Interviewer: The target is the reverse transcriptase zinc-binding domain-containing protein from Brachypodium distachyon: MDEDINHLMLGCVVSRQIWFSVLDRWEKREWVPGALSTMADWWPSLDAGGRKNRRNLNTAVTLVCWSIWKHRNAVVFDGATPSVSQVLRVISQEGDAWPRQRAS

The starting nanobody, numbered sequentially rather than by an antibody scheme, is: QVQLQESGGGLVQAGGSLRLSCAASGITSDNYMMAWYRQTPGKQRERIAIIYSFGLTDYVDSVKGRFTISRDDAKNTMYLQMNSLIPEDTAVYYCNLEEASYFTLPEFWGRGTQVTVSS

Backbone model:
Amino acid sequence: MDEDINHLMLGCVVSRQIWFSVLDRWEKREWVPGALSTMADWWPSLDAGGRKNRRNLNTAVTLVCWSIWKHRNAVVFDGATPSVSQVLRVISQEGDAWPRQRAS
Amino acid sequence: QVQLQESGGGLVQAGGSLRLSCAASGITSDNYMMAWYRQTPGKQRERIAIIYSFGLTDYVDSVKGRFTISRDDAKNTMYLQMNSLIPEDTAVYYCNLEEASYFTLPEFWGRGTQVTVSS
Repeated sequence: MDEDINHLMLGCVVSRQIWFSVLDRWEKREWVPGALSTMADWWPSLDAGGRKNRRNLNTAVTLVCWSIWKHRNAVVFDGATPSVSQVLRVISQEGDAWPRQRAS
Repeated sequence: QVQLQESGGGLVQAGGSLRLSCAASGITSDNYMMAWYRQTPGKQRERIAIIYSFGLTDYVDSVKGRFTISRDDAKNTMYLQMNSLIPEDTAVYYCNLEEASYFTLPEFWGRGTQVTVSS
């Protein structure tokens, strides 16, 4: 199966690089998904350490997923070339919410 | 079509150093990740170091502090600097490349280069 939600968000080469970079910056390399991870198992397994932190984590994970989905659509429908750095740039511009909210 | 060529393997005394190179050709994107694997007879191939398109690296514990992976994007070439070599590092070392894709997992391998560490 070349494309399903788990492959798109977690397992493909673009997403694996994005998650490694994001999670390394959050100092959470132990959260890096595997090639066969599923959204249903992986996302709930992340230990945010409280209700406020869970909300902030869910917002940050949603931003990353949205950025991946938007970029994949640009590749598929607009002929864009896959670019890990461009997705990371979008994520950085739209949200440092997880690290910044954790500091509050 | 992506093709990978390893070089730099050979015989070295324990405590010595080697630098492996992997030159990649036929790449269609600069968004690829590369890794070094090694294999000893009778064992499964193991990934020992990885470098991502954005330059972050990761290592298995047995080589941390002794091996350094790096890449030269202008030459599409990856390197493995291997210091403080021990006989247990004796193996065939393989270059691995995965190109960025949403639809498949295009994975390419080199033919391997032998590293032998004598005591």

Designer: All structures and binding effects here are computed predictions, not experimental measurements.

Interviewer: The first round is L105F, in the binder's CDR3. What happens?

Designer: The modelled interaction gets much weaker. Binder Leu105 has no consistent contact with the target, yet with phenylalanine the nanobody cannot be placed reliably. The contacts don't explain this loss.

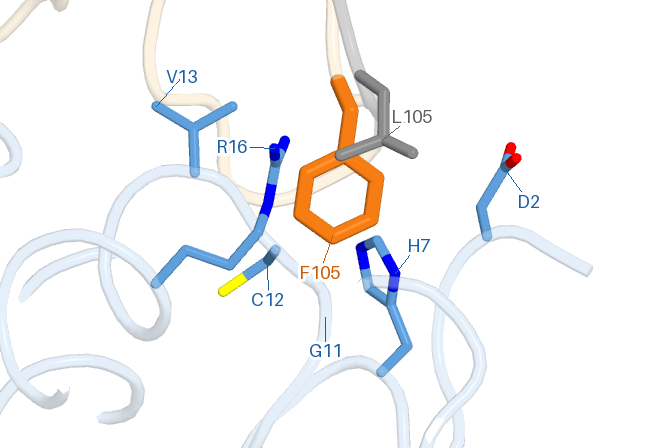
L105F overlaid on the earlier pose, with the old side chain gray, the new one orange and target residues, including His7, Val13 and Arg16, blue. These views use one predicted model apiece and draw its polar contacts as dashes; the discussion ignores those that don't recur across predictions.

Interviewer: What about Y52F, in CDR2?

Designer: It is computed to be favorable and becomes the incumbent, the design that subsequent edits build on. Either ring rests against target Gln17 and Phe20. Only the hydroxyl is removed, so perhaps it was partly buried without a hydrogen-bond partner.

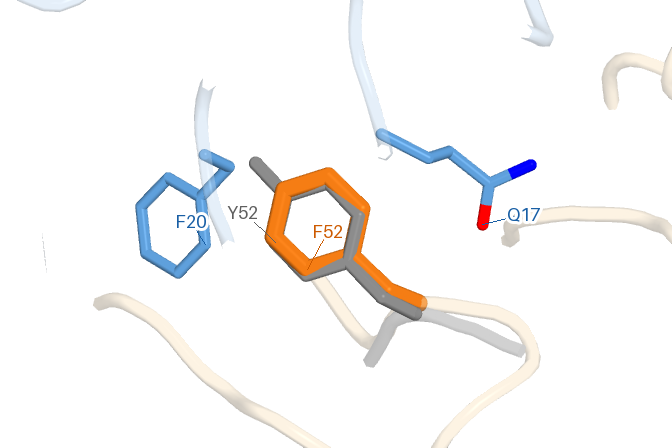
Y52F beside target Gln17 and Phe20.

Interviewer: And L56P, in the same loop?

Designer: That is predicted to destabilize the complex greatly. Binder Leu56 lies against target Phe20, Ser21 and Asp24, while the proline variant has no dependable binding arrangement. Proline offers less reach and restricts the backbone, and either could matter.

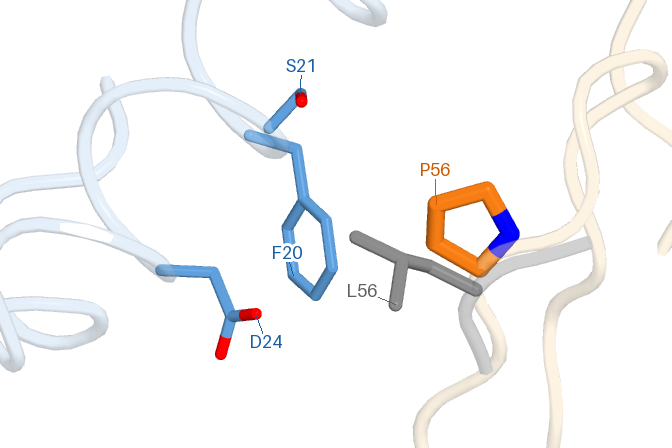
L56P overlaid on the earlier pose, near target Phe20, Ser21 and Asp24.

Interviewer: How does F52I fare?

Designer: It gives a far poorer predicted binder, so Phe52 stays. Isoleucine still touches target Gln17 and Phe20, but nearby binder Phe54 leaves target Gln17 and Ser21 and picks up Ser85. A flat ring at 52 may position the loop in a way a branched side chain cannot.

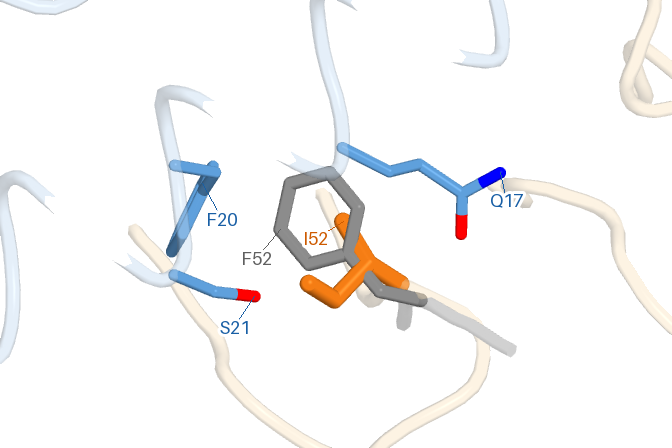
F52I with target Gln17, Phe20 and Ser21.

Interviewer: What does Y102L do in CDR3?

Designer: It is predicted to be very harmful. Binder Tyr102 nestles among target Leu8, Cys12, Val14, His71, Arg72 and Val75, hydrogen-bonding to His71 through its hydroxyl and to His7 through its backbone. Leucine leaves the docking uncertain, suggesting that hydrophobicity alone cannot replace the ring.

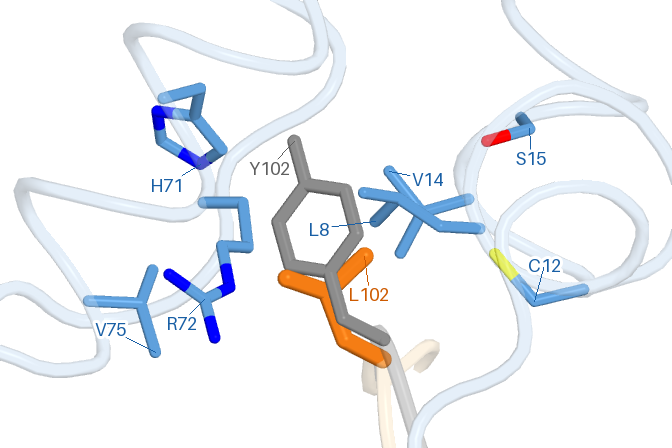
Y102L among target Leu8, Val14, His71 and Val75.

Interviewer: Next is S53P, in CDR2.

Designer: That is computed to be strongly unfavorable. Binder Ser53 hydrogen-bonds to target Gln17 through both backbone and side chain. Proline has neither a hydroxyl nor an amide hydrogen, which may be why no reliable complex emerges.

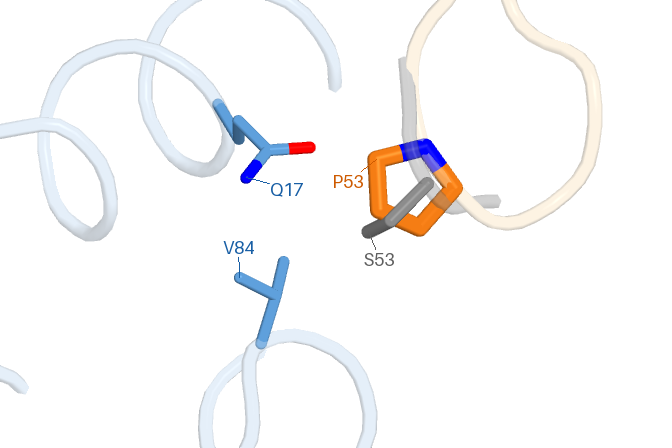
S53P overlaid on the earlier pose, near target Gln17 and Val84.

Interviewer: And S53F at that position?

Designer: The modelled interaction again gets much weaker, with no trustworthy placement. Phenylalanine cannot reproduce serine's side-chain bond to target Gln17, and its bulk probably crowds the spot.

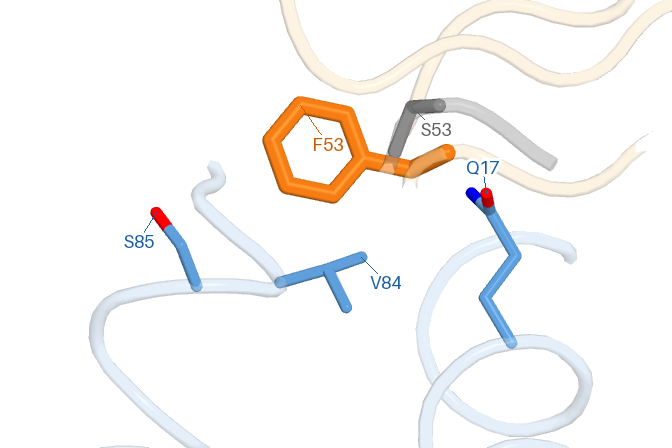
S53F beside target Gln17, Val84 and Ser85.

Interviewer: This round pairs two CDR3 edits, E98D+Y102F. What is the result?

Designer: A poorer predicted binder. Binder Asp98 keeps glutamate's contact with target Val13 and its salt bridge to Arg16, despite being shorter. Binder Phe102 retains most of the ring's packing but loses target Cys12 and the hydrogen bonds to His7 and His71. Neither edit can be blamed alone.

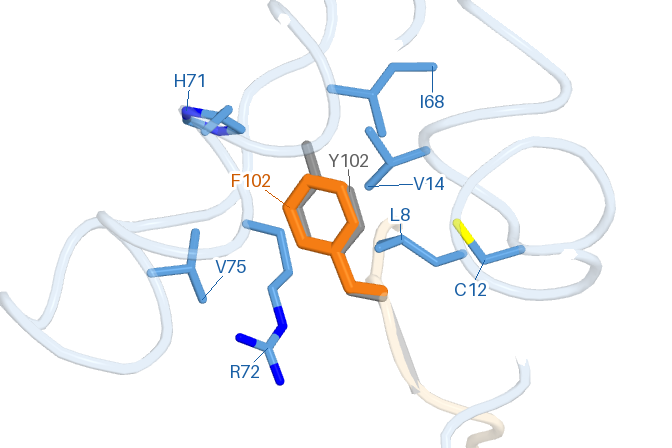
Y102F among target Leu8, Cys12, Val14 and His71.

Interviewer: What about Y102W?

Designer: It is predicted to destabilize the complex severely, and the nanobody's position becomes uncertain. Tryptophan is aromatic, but its double ring may be too large for the space tyrosine fills between target Leu8, Val14, His71 and Val75.

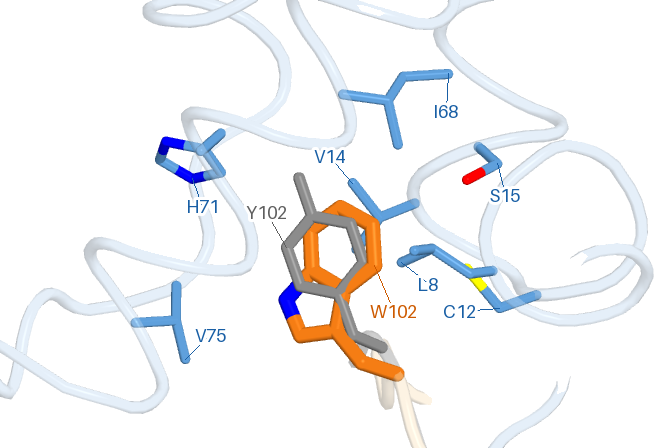
Y102W with target Leu8, Val14, Ile68 and His71.

Interviewer: How about D58T+F103W, spanning CDR2 and CDR3?

Designer: Together they are computed to be highly unfavorable. In the incumbent, Asp58 touches target Phe20 and forms a salt bridge with Arg29, while binder Phe103 rests on target Met1. The variant has no dependable geometry. The lost charge, the larger ring or both could be responsible.

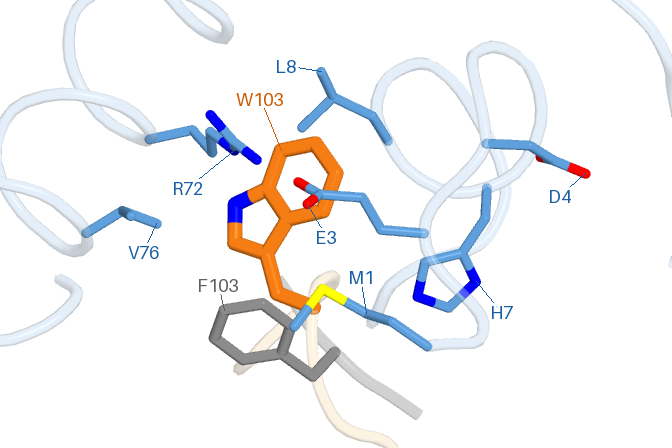
F103W overlaid on the earlier pose, near target Met1, His7 and Val76.

Interviewer: And F52Y+Y102I?

Designer: The modelled interaction gets far weaker, and no convincing arrangement appears. One edit restores the less favored tyrosine beside target Gln17 and Phe20. The other removes the ring from the pocket around target Val14 and His71. Both plausibly contribute.

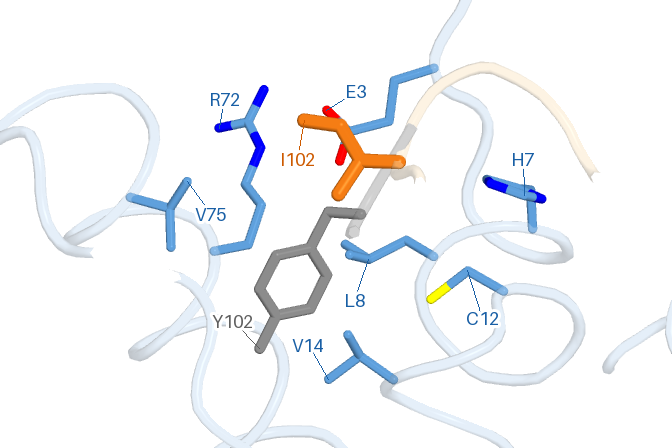
Y102I near target His7, Leu8, Val14 and Val75.

Interviewer: What happens with Y102P?

Designer: It is predicted to be very harmful, leaving the binding mode unresolved. Proline is unlikely to fill tyrosine's pocket, and it may distort the backbone that bonds to target His7. The incumbent still carries only Y52F.

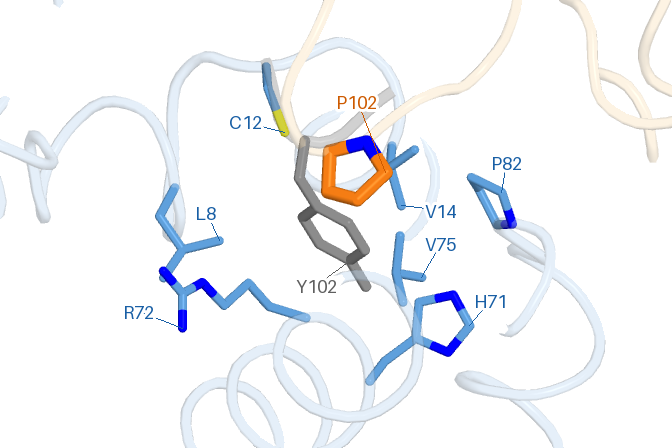
Y102P with target Leu8, Val14, His71 and Arg72.

Interviewer: Next is F54Y+Y102F.

Designer: This is a better predicted binder, and both edits carry forward. Binder Tyr54 keeps phenylalanine's contacts with target Gln17, Ser21 and Val84, reaches Leu88, and adds hydrogen bonds to the backbone of Gln17 and Ser21. Binder Phe102 loses the target Cys12 contact and His71 hydrogen bond, but retains its other packing and the backbone bond to His7. Binder Leu56 slips off target Ser21.

Since Y102F also appears in an unfavorable pair, the new bonds from Tyr54 are a plausible source of the gain, but neither edit is seen alone.

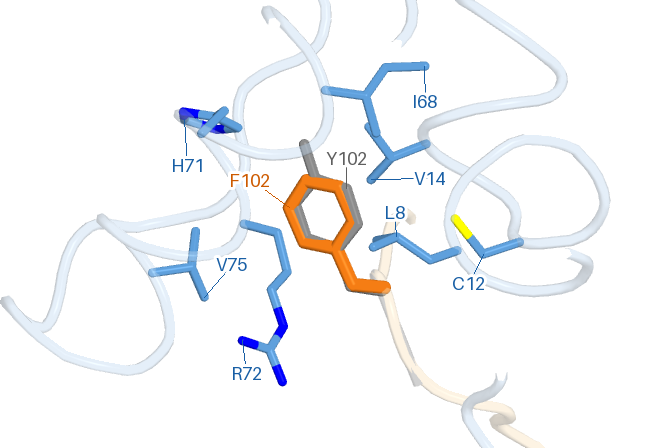
Y102F among target Leu8, Val14, His71, Arg72 and Val75.

Interviewer: What does S53M+F103K do?

Designer: It is predicted to destabilize the complex greatly, with no reliable placement. Methionine removes the hydroxyl that bonds to target Gln17. Lysine puts a charge where binder Phe103 only grazes target His7 and Val76. Earlier rounds make the loss of binder Ser53 suspect, though the effects cannot be separated.

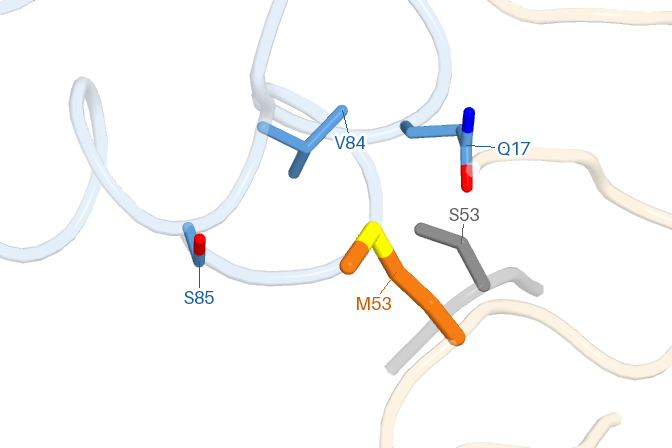
S53M beside target Gln17, Val84 and Ser85.

Interviewer: And D58G on its own?

Designer: The modelled interaction gets much weaker, and the docking is uncertain. Glycine has no side chain to pair with target Arg29 or lean on Phe20, and it makes the backbone more flexible. This suggests that the aspartate matters in its own right.

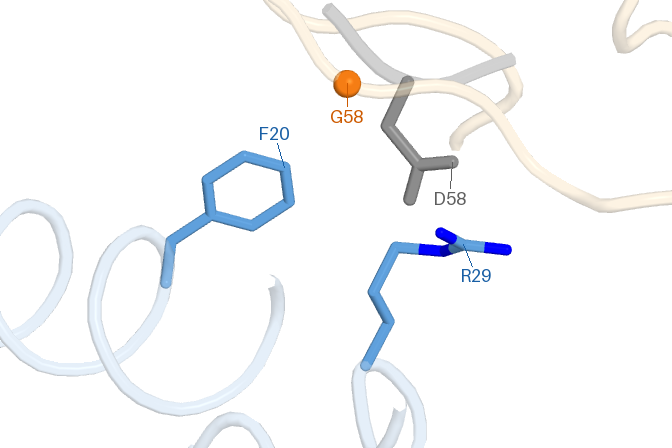
D58G with target Phe20 and Arg29.

Interviewer: How does N31S fare, in CDR1?

Designer: It is predicted to be helpful and joins the incumbent. Binder Asn31 hydrogen-bonds to the backbone of target Pro82 and Val84. Serine gives up the Pro82 bond, keeps the Val84 bond, packs against that valine, and bonds to target Gln17 through its own backbone. Binder Phe103 also settles onto target Val76. The shorter side chain may let CDR1 sit closer.

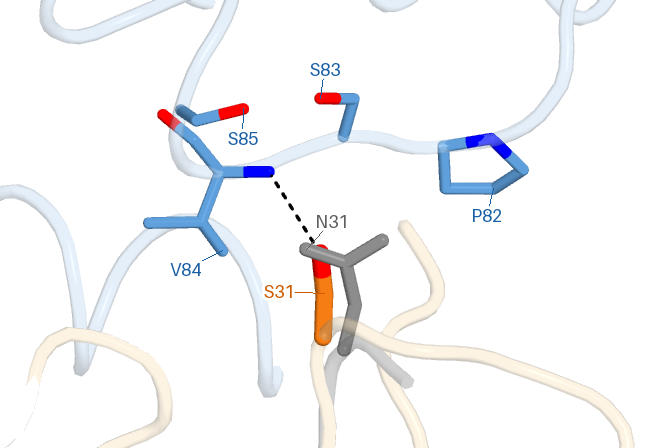
N31S beside target Pro82, Ser83, Val84 and Ser85.

Interviewer: What about S31N+F102Y?

Designer: That makes a far poorer predicted binder. Binder Tyr102 gains hydrogen bonds to target His7 and His71 and contact with Cys12. However, binder Asn31 trades the target Gln17 and Val84 interactions for a bond to Pro82, and binder Phe103 loses target Val76. Extra hydrogen bonds at one position evidently don't guarantee a better predicted interface overall.

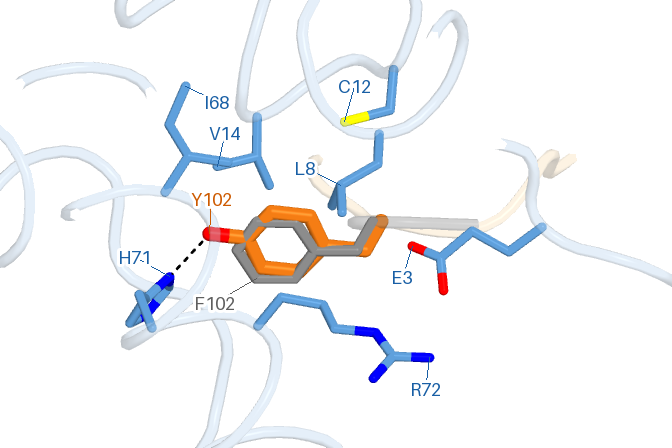
F102Y among target Leu8, Cys12, Val14 and His71.

Interviewer: And E98Y, in CDR3?

Designer: It is computed to be strongly unfavorable. Tyrosine still touches target Val13, but glutamate's salt bridge to Arg16 disappears. With the packing preserved, the missing charge pair is the likeliest cause.

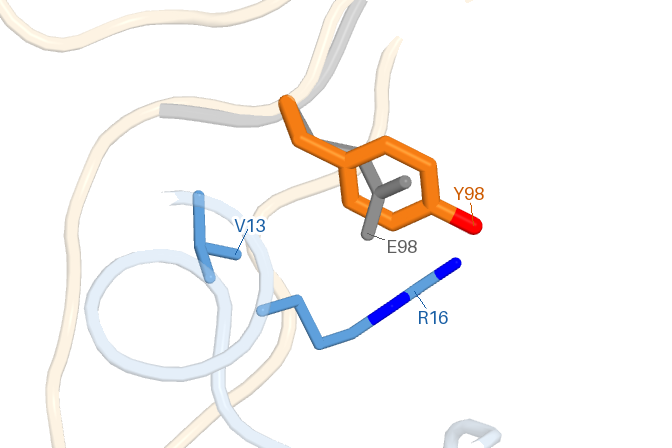
E98Y with target Val13 and Arg16.

Interviewer: What does E99R do next door?

Designer: It is predicted to be harmless but brings no clear gain, so the incumbent keeps Glu99. Either residue only brushes target Val13, although binder Ser31 loses its backbone bond to target Gln17 in the variant. The charge reversal is probably tolerated because this glutamate has no salt bridge to the target to lose.

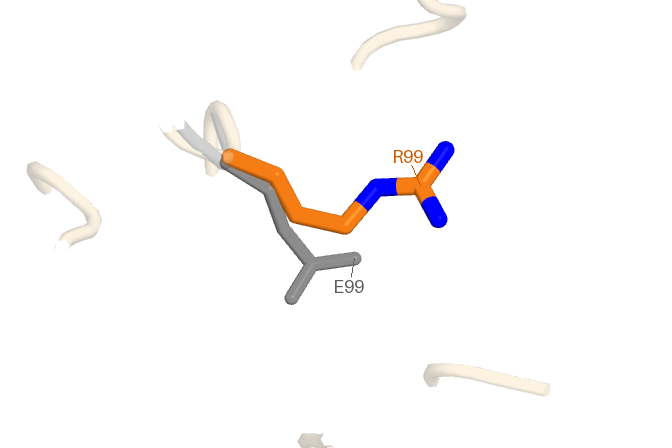
E99R, with no target residue close enough to be drawn.

Interviewer: Which design comes out best overall?

Designer: The one carrying N31S+Y52F+F54Y+Y102F. It is a far better predicted binder than the start, with a confidently modelled interface: QVQLQESGGGLVQAGGSLRLSCAASGITSDSYMMAWYRQTPGKQRERIAIIFSYGLTDYVDSVKGRFTISRDDAKNTMYLQMNSLIPEDTAVYYCNLEEASFFTLPEFWGRGTQVTVSS

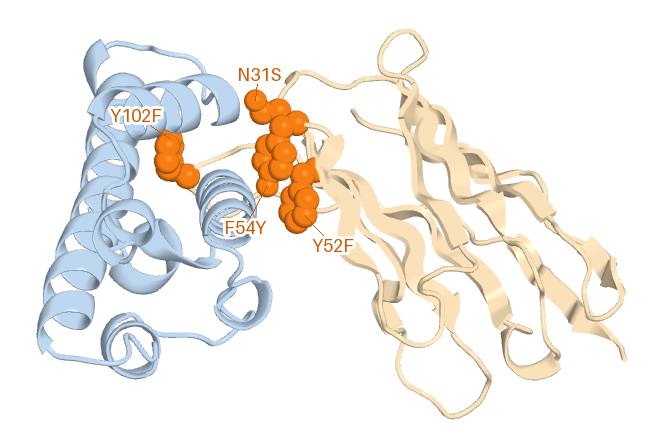
The whole final complex, with the target pale blue, the binder pale orange and the side chains that differ from the start as orange spheres.

Interviewer: What does this target want from a binder?

Designer: Along the target helix bearing Gln17 and Phe20, the predictions favor hydrophobic packing from binder Met33, Phe52 and Leu56, a small hydrogen-bonding serine at 53, and a ring at 54, where tyrosine can also bond to the target backbone. A small polar serine at binder position 31 suits the surface by target Val84.

The target pocket lined by Leu8, Val14, His71, Arg72 and Val75 favors a single aromatic ring at binder position 102, phenylalanine in the best design. Beside it, binder Ser101 makes backbone hydrogen bonds with target Val13 and Val14, and binder Phe103 covers target Val76. Acidic side chains are favored at binder positions 58 and 98, facing target Arg29 and Arg16 respectively.

In the binder, the predictions argue against removing those acids, putting proline at 53, 56 or 102, enlarging Ser53, or replacing the rings at 52 and 102 with aliphatic side chains. They also disfavor tryptophan at 102 and phenylalanine at 105, even though Leu105 makes no steady contact with the target.